# Fitting an antibody to an ArsR-type protein

The surface this antibody covers is mostly helical, with neighbouring loops and strands, and it mixes hydrophobic side chains with many charged ones. It belongs to a bacterial HTH arsR-type domain-containing protein, of which this sequence may be one domain.

Target: MEKYNQINREHTHSHSTPIEEYPIGEETLYNLAELFKVFGDPTRIRILYALSAQELCVQDIADTLSMTQSAISHQLRILKQMSLVKYRRDGKTVYYSLADDHVSTIMKQGLEHVCE

Starting antibody Fv: VH: QVQLVQSGAEVKKPGSSVKVSCKASGYTRTSYSISWVRQAPGQGLEWMGRIQINSGSTNYAQKFQGRVTITADKSTSTAYMELSSLRSEDTAVYYCARIKLIPTPSYLFDYWGQGTTVTVSS VL: QSVLTQPPSASGTPGQRVTISCSGSSSKVGAFYINWYQQLPGTAPKLLIYDNNKRPRGVPDRFSGSKSGTSASLAISGLQSEDEADYYCAAWDIFINEPVFGGGIKLTVL

Here is the predicted structure of the unmutated complex.
């Protein structure tokens, strides 16, 4: 959720004052918790794992997970809402991929921890 | 039936480049990736890189970064691998292989080309 | 050291059951899905087993795969002379974003 989004929320003033790193507030911690709740679903983790290898359309993801396209579309909507995936259109087909390298890094760290 | 047909054998001098083609036929889906895998004489399989056909997105093995370029022509369903600054150690059979997605990120190479022998000698 | 390690060779006699191994060098291999490829002399590799234990269409059921922790195995029952080949385990290594192959096992049928 973007309530604590710092990108478009420039504090004050344009010139000589250096920008300081803001401390983590309560709202930021809430958003972090919500992010991890989205990761905490076995189906969504499997989708993210599949997308870590290459971009996939809904049909490919559904075939990969042995699920219906409607169920996968629902999960992708949740992932997109949390900016964990992105998509592009190529003709009539929509291809999904991980939103950025941070998502991949979170997956790798979690996997490394679990596999210890 | 899916087939991957590669270009013919090449003999090259050190310092030159080679470009191998891989034409896919029998495909009914457009969402796939092509990898290049080489095998030096008496040695194992070595992944070089891949291209996602629909996006043109590439990923290269760190060992070949800077020497390998993989491209594709979507209209002819052909992928190309170019390896530059050739050395005698690059003498190998070069395979293209299709990556198919299955229920987890398996770089599953379900169809392979026949291989292209590249010999690098003075 | 390689992420996936295989002994260099194995042997068996026709009709025997043989097991070909693939060992992970670290606990990270627990997160991998292991594929197996057969390479007959002078030919391209062929997919034999995927996702640890699944057999693609056209592969005889005498080939089976398994994985326990960081170790994977390919079992061949009813060994035939045409099974003489190199066998590679492989996986996508999510931690480096690259496919990795074991070194291969040369299976000789005596």
């Amino acid at each position: 959720m973007e309530k604590y989004n710092q990108i478009n929320r420039e504090h004050t003033h344009s010139h000589s004052t250096p920008i300081e790193e803001y401390p983590i507030g309560e709202e930021t911690l809430y958003n972090l918790a919500e992010l991890f709740k989205v990761f905490g679903d076995p189906t969504r983790i499997r989708i993210l794992y599949a997308l870590s290898a290459q971009e996939l359309c809904v049909q490919d993801i559904a075939d990969t997970l042995s699920m219906t396209q409607s169920a996968i579309s629902h999960q992708l909507r949740i992932l997109k809402q949390m900016s964990l995936v992105k998509y592009r259109r190529d003709g009539k087909t929509v291809y999904y991929s991980l939103a950025d390298d941070h998502v991949s890094t979170i997956m790798k760290q979690g996997l490394e921890h679990v596999c210890e | 039936q899916v087939q991957l047909v590669q270009s013919g054998a090449e003999v090259k001098k050190p310092g030159s480049s080679v470009k191998v083609s891989c034409k896919a036929s029998g495909y009914t889906r457009t969402s796939y990736s092509i990898s290049w895998v080489r095998q030096a004489p008496g040695q194992g399989l070595e992944w070089m890189g891949r291209i996602q056909i629909n996006s043109g997105s590439t990923n290269y093995a760190q060992k070949f970064q800077g020497r390998v370029t993989i491209t594709a022509d979507k209209s002819t369903s052909t992928a190309y691998m170019e390896l530059s600054s050739l050395r005698s150690e690059d003498t190998a059979v070069y395979y293209c292989a299709r990556i198919k997605l299955i229920p987890t990120p398996s770089y599953l190479f379900d169809y392979w080309g026949q291989g292209t022998t590249v010999t690098v000698s003075s | 050291q390689s992420v996936l390690t295989q002994p260099p060779s194995a042997s068996g006699t026709p009709g025997q059951r043989v097991t070909i191994s693939c060992s992970g060098s670290s606990s990270k291999v627990g997160a991998f899905y292991i594929n197996w490829y057969q390479q007959l002399p002078g030919t391209a590799p062929k997919l034999l087993i995927y996702d640890n234990n699944k057999r693609p269409r056209g592969v005889p059921d005498r080939f089976s795969g398994s994985k326990s922790g960081t170790s994977a195995s390919l079992a061949i029952s009813g060994l035939q002379s045409e099974d003489e080949a190199d066998y590679y385990c492989a996986a996508w290594d999510i931690f480096i974003n690259e496919p990795v192959f074991g070194g291969g096992i040369k299976l000789t049928v005596l």

Every structure here is predicted, and every verdict on binding comes from those models, with nothing measured. HC and LC mark the antibody's heavy and light chains, and residues without a prefix belong to the target. Numbering runs sequentially along each chain. Each round modifies the current lead, the best design so far.

## Round 1: HC Ile99Thr and LC Phe95Asn

What happens when two hydrophobic side chains turn polar? The design ranks worse, and the starting sequence stays. LC Phe95 lies against Lys108, Leu111 and Glu112, whereas HC Ile99 only grazes Gln54. Losing the aromatic ring is a plausible cause, but the variant cannot be placed reliably on the target.

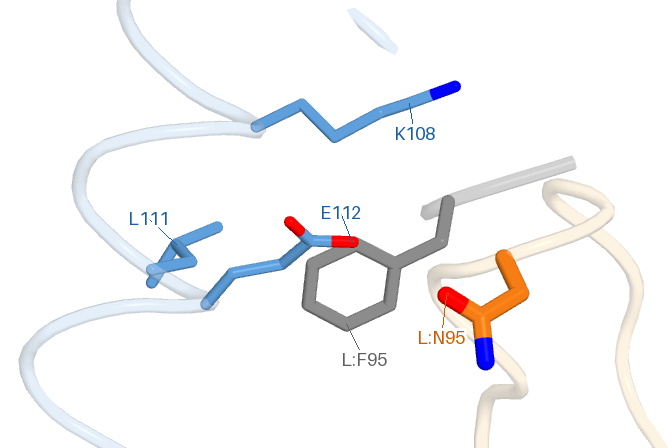
LC Phe95Asn is shown with the old side chain in gray, the new in orange, and target Lys108, Leu111 and Glu112 in blue. In every panel, a dashed line is a polar contact in that particular model; a bond that most other predictions lack is treated as absent in the text.

## Round 2: HC Ser55Gln and HC Pro103Thr

Does it matter if a serine grows and a proline goes? The ranking hardly moves, so neither substitution is kept. HC Gln55 preserves the hydrogen bond to Glu55 and reaches Arg88. However, HC Thr103 has less contact with Thr64, and HC Pro105 leaves Ala50, so gains and losses may cancel.

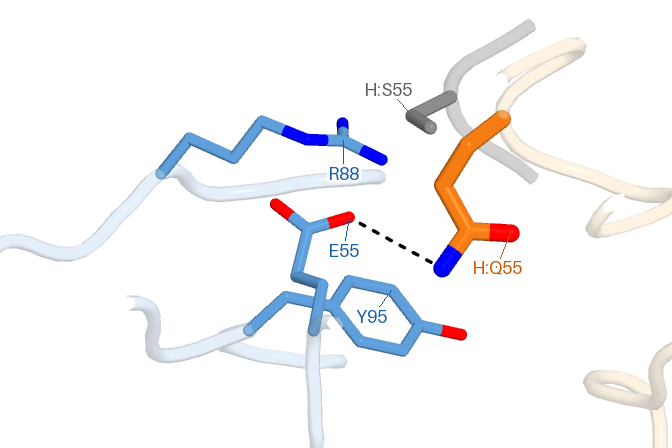
HC Ser55Gln appears with Glu55, Arg88 and Tyr95.

## Round 3: HC Asn54Trp and HC Leu101Gln

What if one site gains a large ring and another an amide? This pair is expected to reduce affinity and is dropped. In the current lead, HC Asn54 hydrogen-bonds to Tyr95, and HC Leu101 rests on Gln54 and Leu56. The variant's placement is uncertain, leaving crowding and lost hydrophobic contact as possibilities.

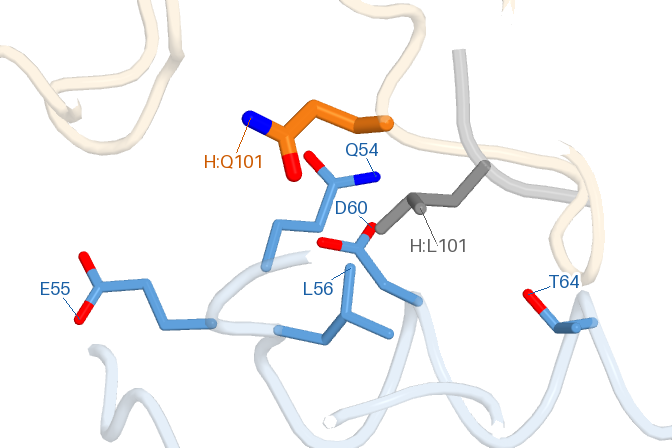
HC Leu101Gln is drawn with Gln54, Glu55 and Leu56.

## Round 4: HC Arg50Val and HC Gln52Tyr

How does CDR-H2 take a valine and a tyrosine? It ranks worse, leaving the current lead in place. HC Gln52 hydrogen-bonds to the Glu55 backbone, and HC Arg50 brushes Ala53 and Gln54. Tyrosine may be too bulky to replace the amide, though no dependable model of this complex emerges.

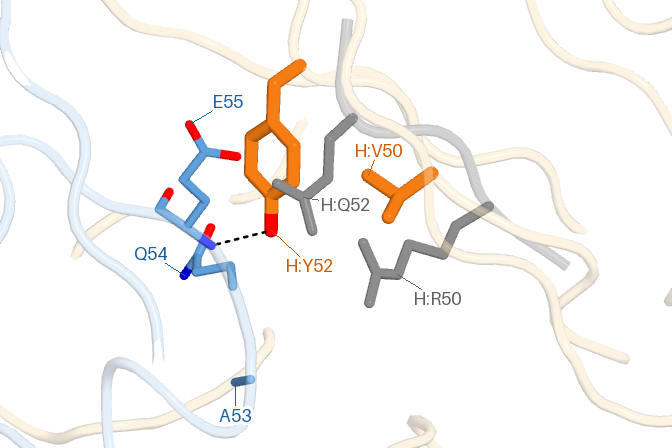
HC Gln52Tyr and HC Arg50Val appear with Ala53, Gln54 and Glu55.

## Round 5: HC Ser33Asp and LC Gly30Lys

What does a new charge on each chain do? The pair ranks better and becomes the current lead. HC Asp33 keeps serine's hydrogen bond to Gln54. Where glycine only skims Cys115, LC Lys30 lies against it and bonds to its backbone. That added reach may explain the gain, despite HC Ser31 losing contact with Tyr95.

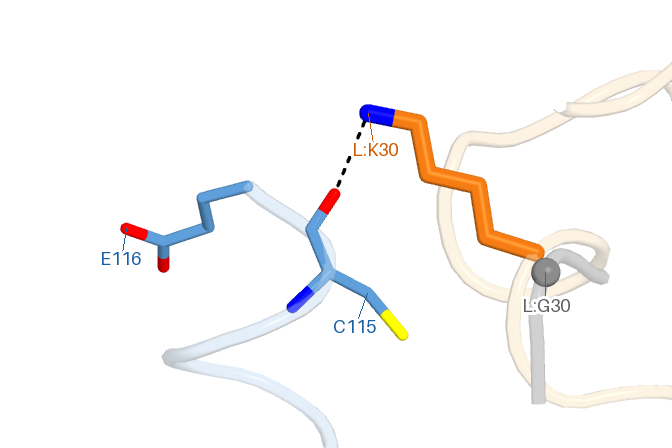
LC Gly30Lys is shown with Cys115 and Glu116.

## Round 6: HC Asn54Gly and HC Pro103Ala

What follows from trimming two side chains? The change is expected to enhance affinity, and both substitutions carry forward. HC Gly54 gives up a backbone hydrogen bond to Arg88 and packing against Tyr95, while HC Ala103, like the proline, only grazes Thr64.

Elsewhere, HC Thr30 gains a hydrogen bond to Asp90 and HC Ser31 bonds to Glu55 and Arg88, as HC Asp33 and HC Gln52 lose their bonds. Smaller residues perhaps let the loops resettle.

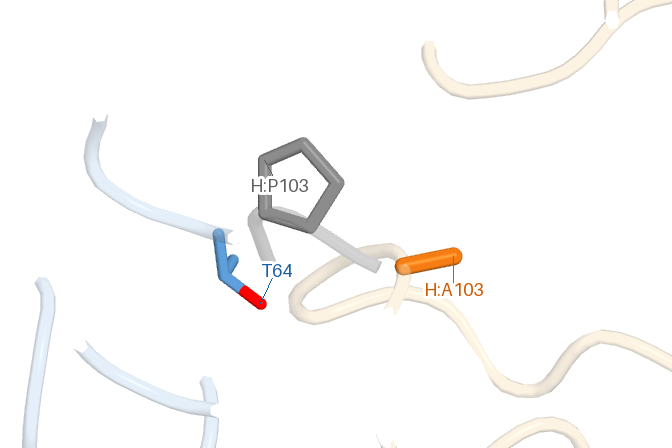
HC Pro103Ala is drawn with Thr64, the old binder overlaid on the new pose.

## Round 7: HC Ile102Thr and LC Phe95Ile

Can threonine stand in for isoleucine, and isoleucine for phenylalanine? The result ranks far worse and is discarded. HC Ile102 has only marginal contact with Asp60, Asp63 and Thr64, while LC Phe95 covers Lys108, Leu111 and Glu112. The new contacts are unresolved, but hydrophobicity alone may not replace a flat ring.

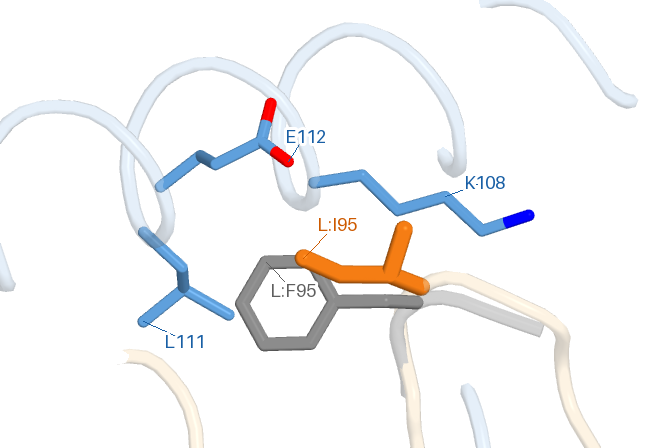
LC Phe95Ile appears with Lys108, Leu111 and Glu112.

## Round 8: HC Arg29Lys and LC Ser27Asn

Do two conservative substitutions register? Predicted affinity is about level, and the current lead stands. HC Lys29 retains the salt bridge to Asp60, suggesting that either positive side chain serves. LC Asn27 sits more closely against Cys115, but LC Lys30 loses its hydrogen bond there.

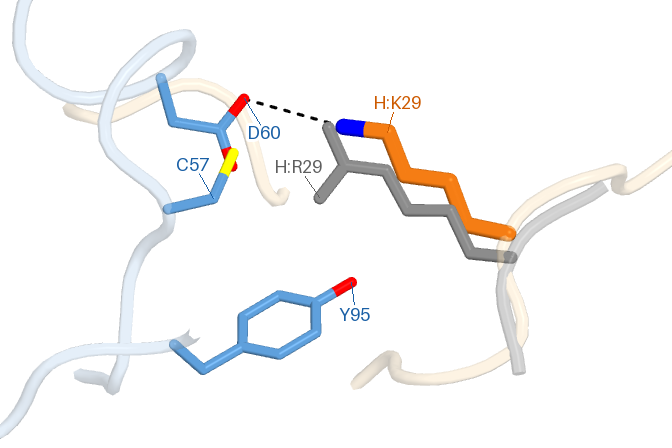
HC Arg29Lys is shown with Cys57, Asp60 and Tyr95.

## Round 9: HC Gln52Asn and HC Leu108Pro

What about a shorter amide alongside a new proline? This design ranks better and takes over. HC Asn52 trades glutamine's packing against Glu55 for glancing contact with Glu55 and Arg88, and HC position 108 has no lasting contact before or after. The contacts do not explain the gain.

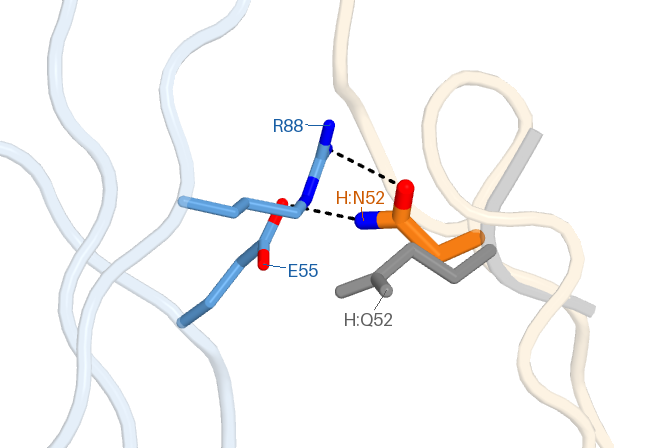
HC Gln52Asn is drawn with Glu55 and Arg88.

## Round 10: HC Ile99Trp and LC Phe32Val

What if one chain gains an aromatic residue and the other loses one? The swap is expected to reduce affinity sharply and is set aside. HC Trp99 adds Ala53 to isoleucine's contact with Gln54, while LC Val32 loses a faint contact with Tyr49. Although new hydrogen bonds form elsewhere, those from HC Ser31 to Arg88, HC Arg50 to Ala53 and LC Lys30 to Cys115 disappear. The added bulk may disturb the wider fit.

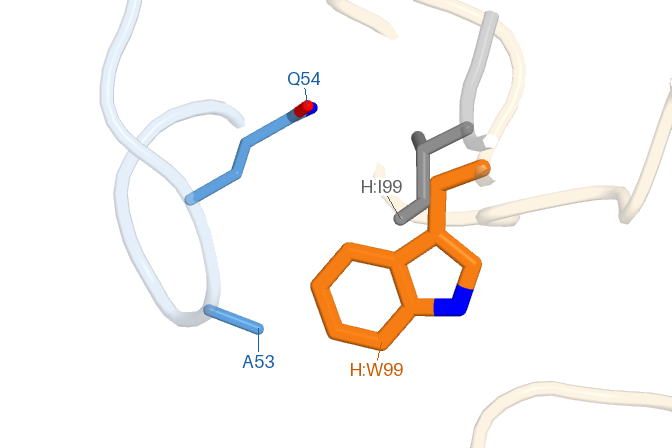
HC Ile99Trp appears with Ala53 and Gln54.

## Round 11: HC Ile102Val and HC Pro105Leu

How does redistributing hydrophobic bulk in CDR-H3 fare? It ranks better, and both substitutions stay. HC Val102 lacks the earlier backbone hydrogen bond to Gln54 and just brushes Asp63. HC Leu105, however, covers Ala50 as well as proline's partner Tyr49, so it plausibly fills this nonpolar patch more fully.

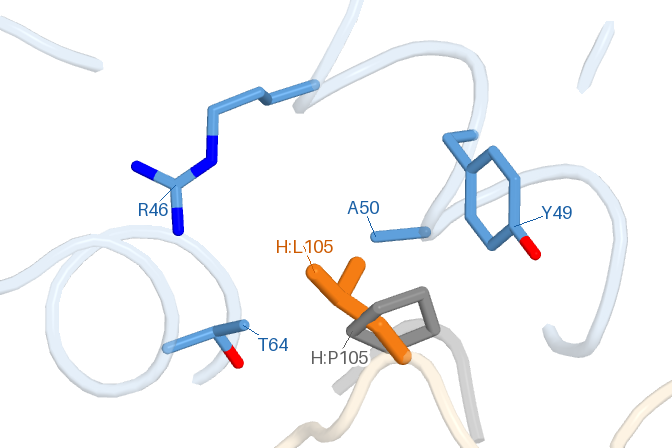
HC Pro105Leu is shown with Arg46, Tyr49, Ala50 and Thr64.

## Round 12: HC Ala103Arg and LC Lys28Val

What comes of moving a positive charge between chains? A far worse ranking follows, so the current lead remains. HC Arg103 keeps the backbone hydrogen bond to Thr64 but loses alanine's fit against Leu56, Asp60 and Thr64. LC Val28 loses lysine's contact with Glu112, and hydrogen bonds to Cys115 and Ser52 vanish nearby. Either substitution could be responsible.

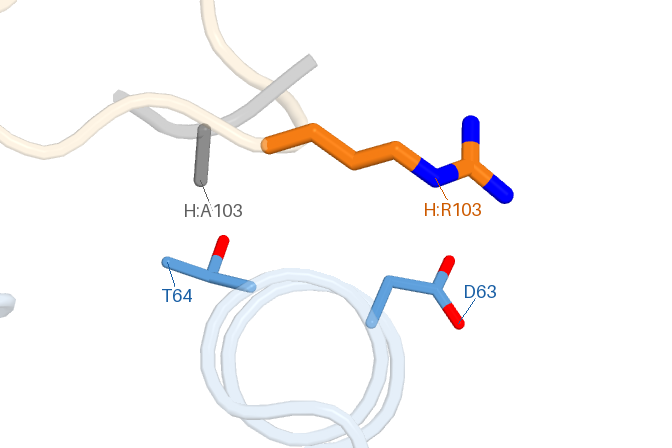
HC Ala103Arg appears with Asp63 and Thr64, the old binder superimposed on the new pose.

## Round 13: LC Tyr33Leu and LC Pro99Ile

What do two aliphatic residues bring to the light chain? They are expected to enhance affinity and join the current lead. Neither holds steady contact with the target, although LC Tyr33 rests on Tyr49 beforehand.

The effect seems indirect, because the antibody shifts. HC Arg29 gains a salt bridge to Asp63, HC Ser31 turns from Glu55 and Tyr95 to Asp60, and HC Asp33 bonds to Gln54 again, while HC Lys74 parts from Asp90.

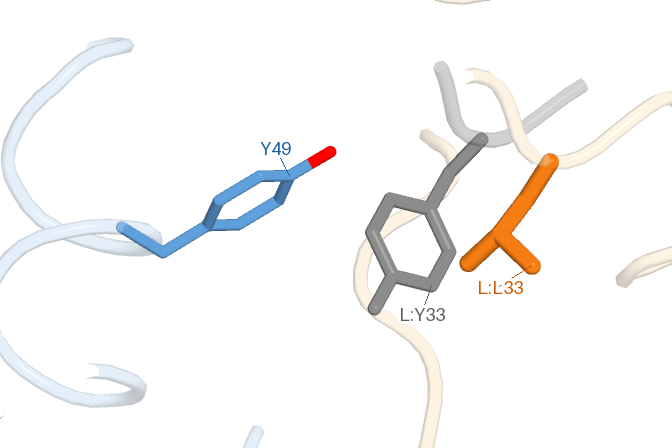
LC Tyr33Leu is drawn with Tyr49.

## Round 14: HC Tyr107Asn and LC Asn97Arg

What if one side chain shrinks as another lengthens? The variant ranks worse and is not kept. HC Asn107 still hydrogen-bonds to Gln54 but loses tyrosine's packing against Ala53. LC Arg97 abandons both packing and a bond to the backbone of that same alanine, merely skimming Asp101 and Ser104. Uncovering Ala53 is a likely cost.

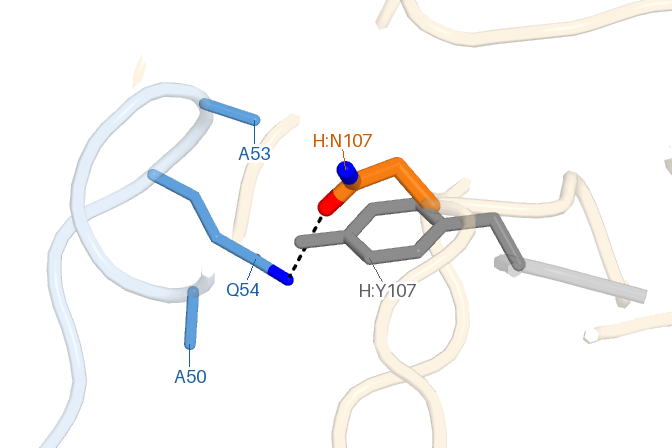
HC Tyr107Asn is shown with Ala50, Ala53 and Gln54.

## Round 15: HC Arg50Thr and HC Leu105Met

How do a short threonine and a flexible methionine compare? They rank far worse, and the current lead holds. HC Thr50 loses arginine's bond to the Ala53 backbone and its contact with Gln54. HC Met105 keeps Tyr49, Ala50 and Thr64 but misses Leu65. The antibody also shifts, breaking polar links to Asp63, Asp60 and Gln54. Together with round 4, this hints that arginine's reach matters.

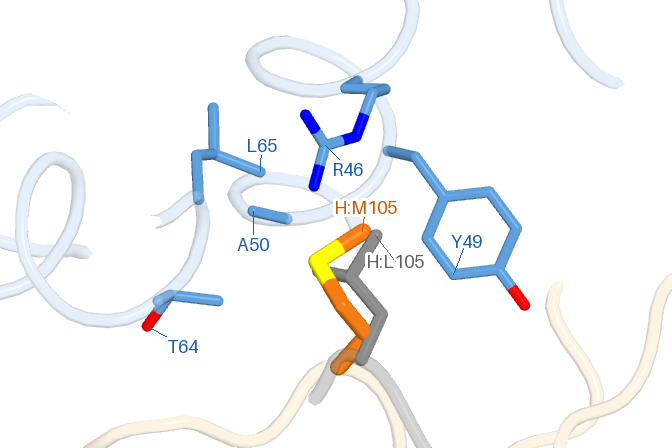
HC Leu105Met appears with Tyr49, Ala50, Thr64 and Leu65.

## The resulting design

The best design comes from round 13. It ranks far better than the start, has a confidently predicted interface, and carries the substitutions of rounds 5, 6, 9, 11 and 13.

Final antibody Fv: VH: QVQLVQSGAEVKKPGSSVKVSCKASGYTRTSYDISWVRQAPGQGLEWMGRINIGSGSTNYAQKFQGRVTITADKSTSTAYMELSSLRSEDTAVYYCARIKLVATLSYPFDYWGQGTTVTVSS VL: QSVLTQPPSASGTPGQRVTISCSGSSSKVKAFLINWYQQLPGTAPKLLIYDNNKRPRGVPDRFSGSKSGTSASLAISGLQSEDEADYYCAAWDIFINEIVFGGGIKLTVL

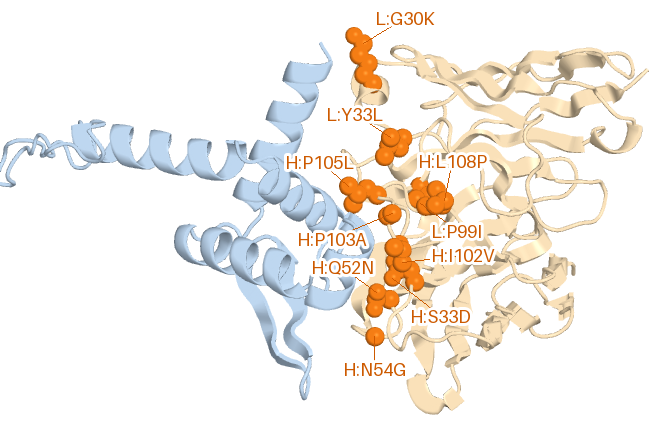
The whole complex shows the target in pale blue, the binder in pale orange and the changed side chains as orange spheres.

## What does this target want?

Because substitutions come in pairs, preferences at single positions remain inferences. The predictions favor hydrophobic cover for the helices: HC Leu105 over Tyr49, Ala50, Thr64 and Leu65, LC Trp92 and LC Ile94 around Tyr49 and Ser52, and aromatic LC Phe95 by Leu111. Around Ala53 and Gln54, they favor packing and hydrogen bonds from HC Arg50, HC Tyr107 and LC Asn97, supported by HC Asp33.

Positive side chains suit HC position 29, facing Asp60 and Asp63, and LC positions 28 and 30, beside Glu112 and Cys115. Small residues fare best at HC positions 54 and 103. The models argue against bulky replacements at HC positions 52, 54, 99 and 103, against shortening HC Arg50, and against removing the rings of LC Phe95 or HC Tyr107.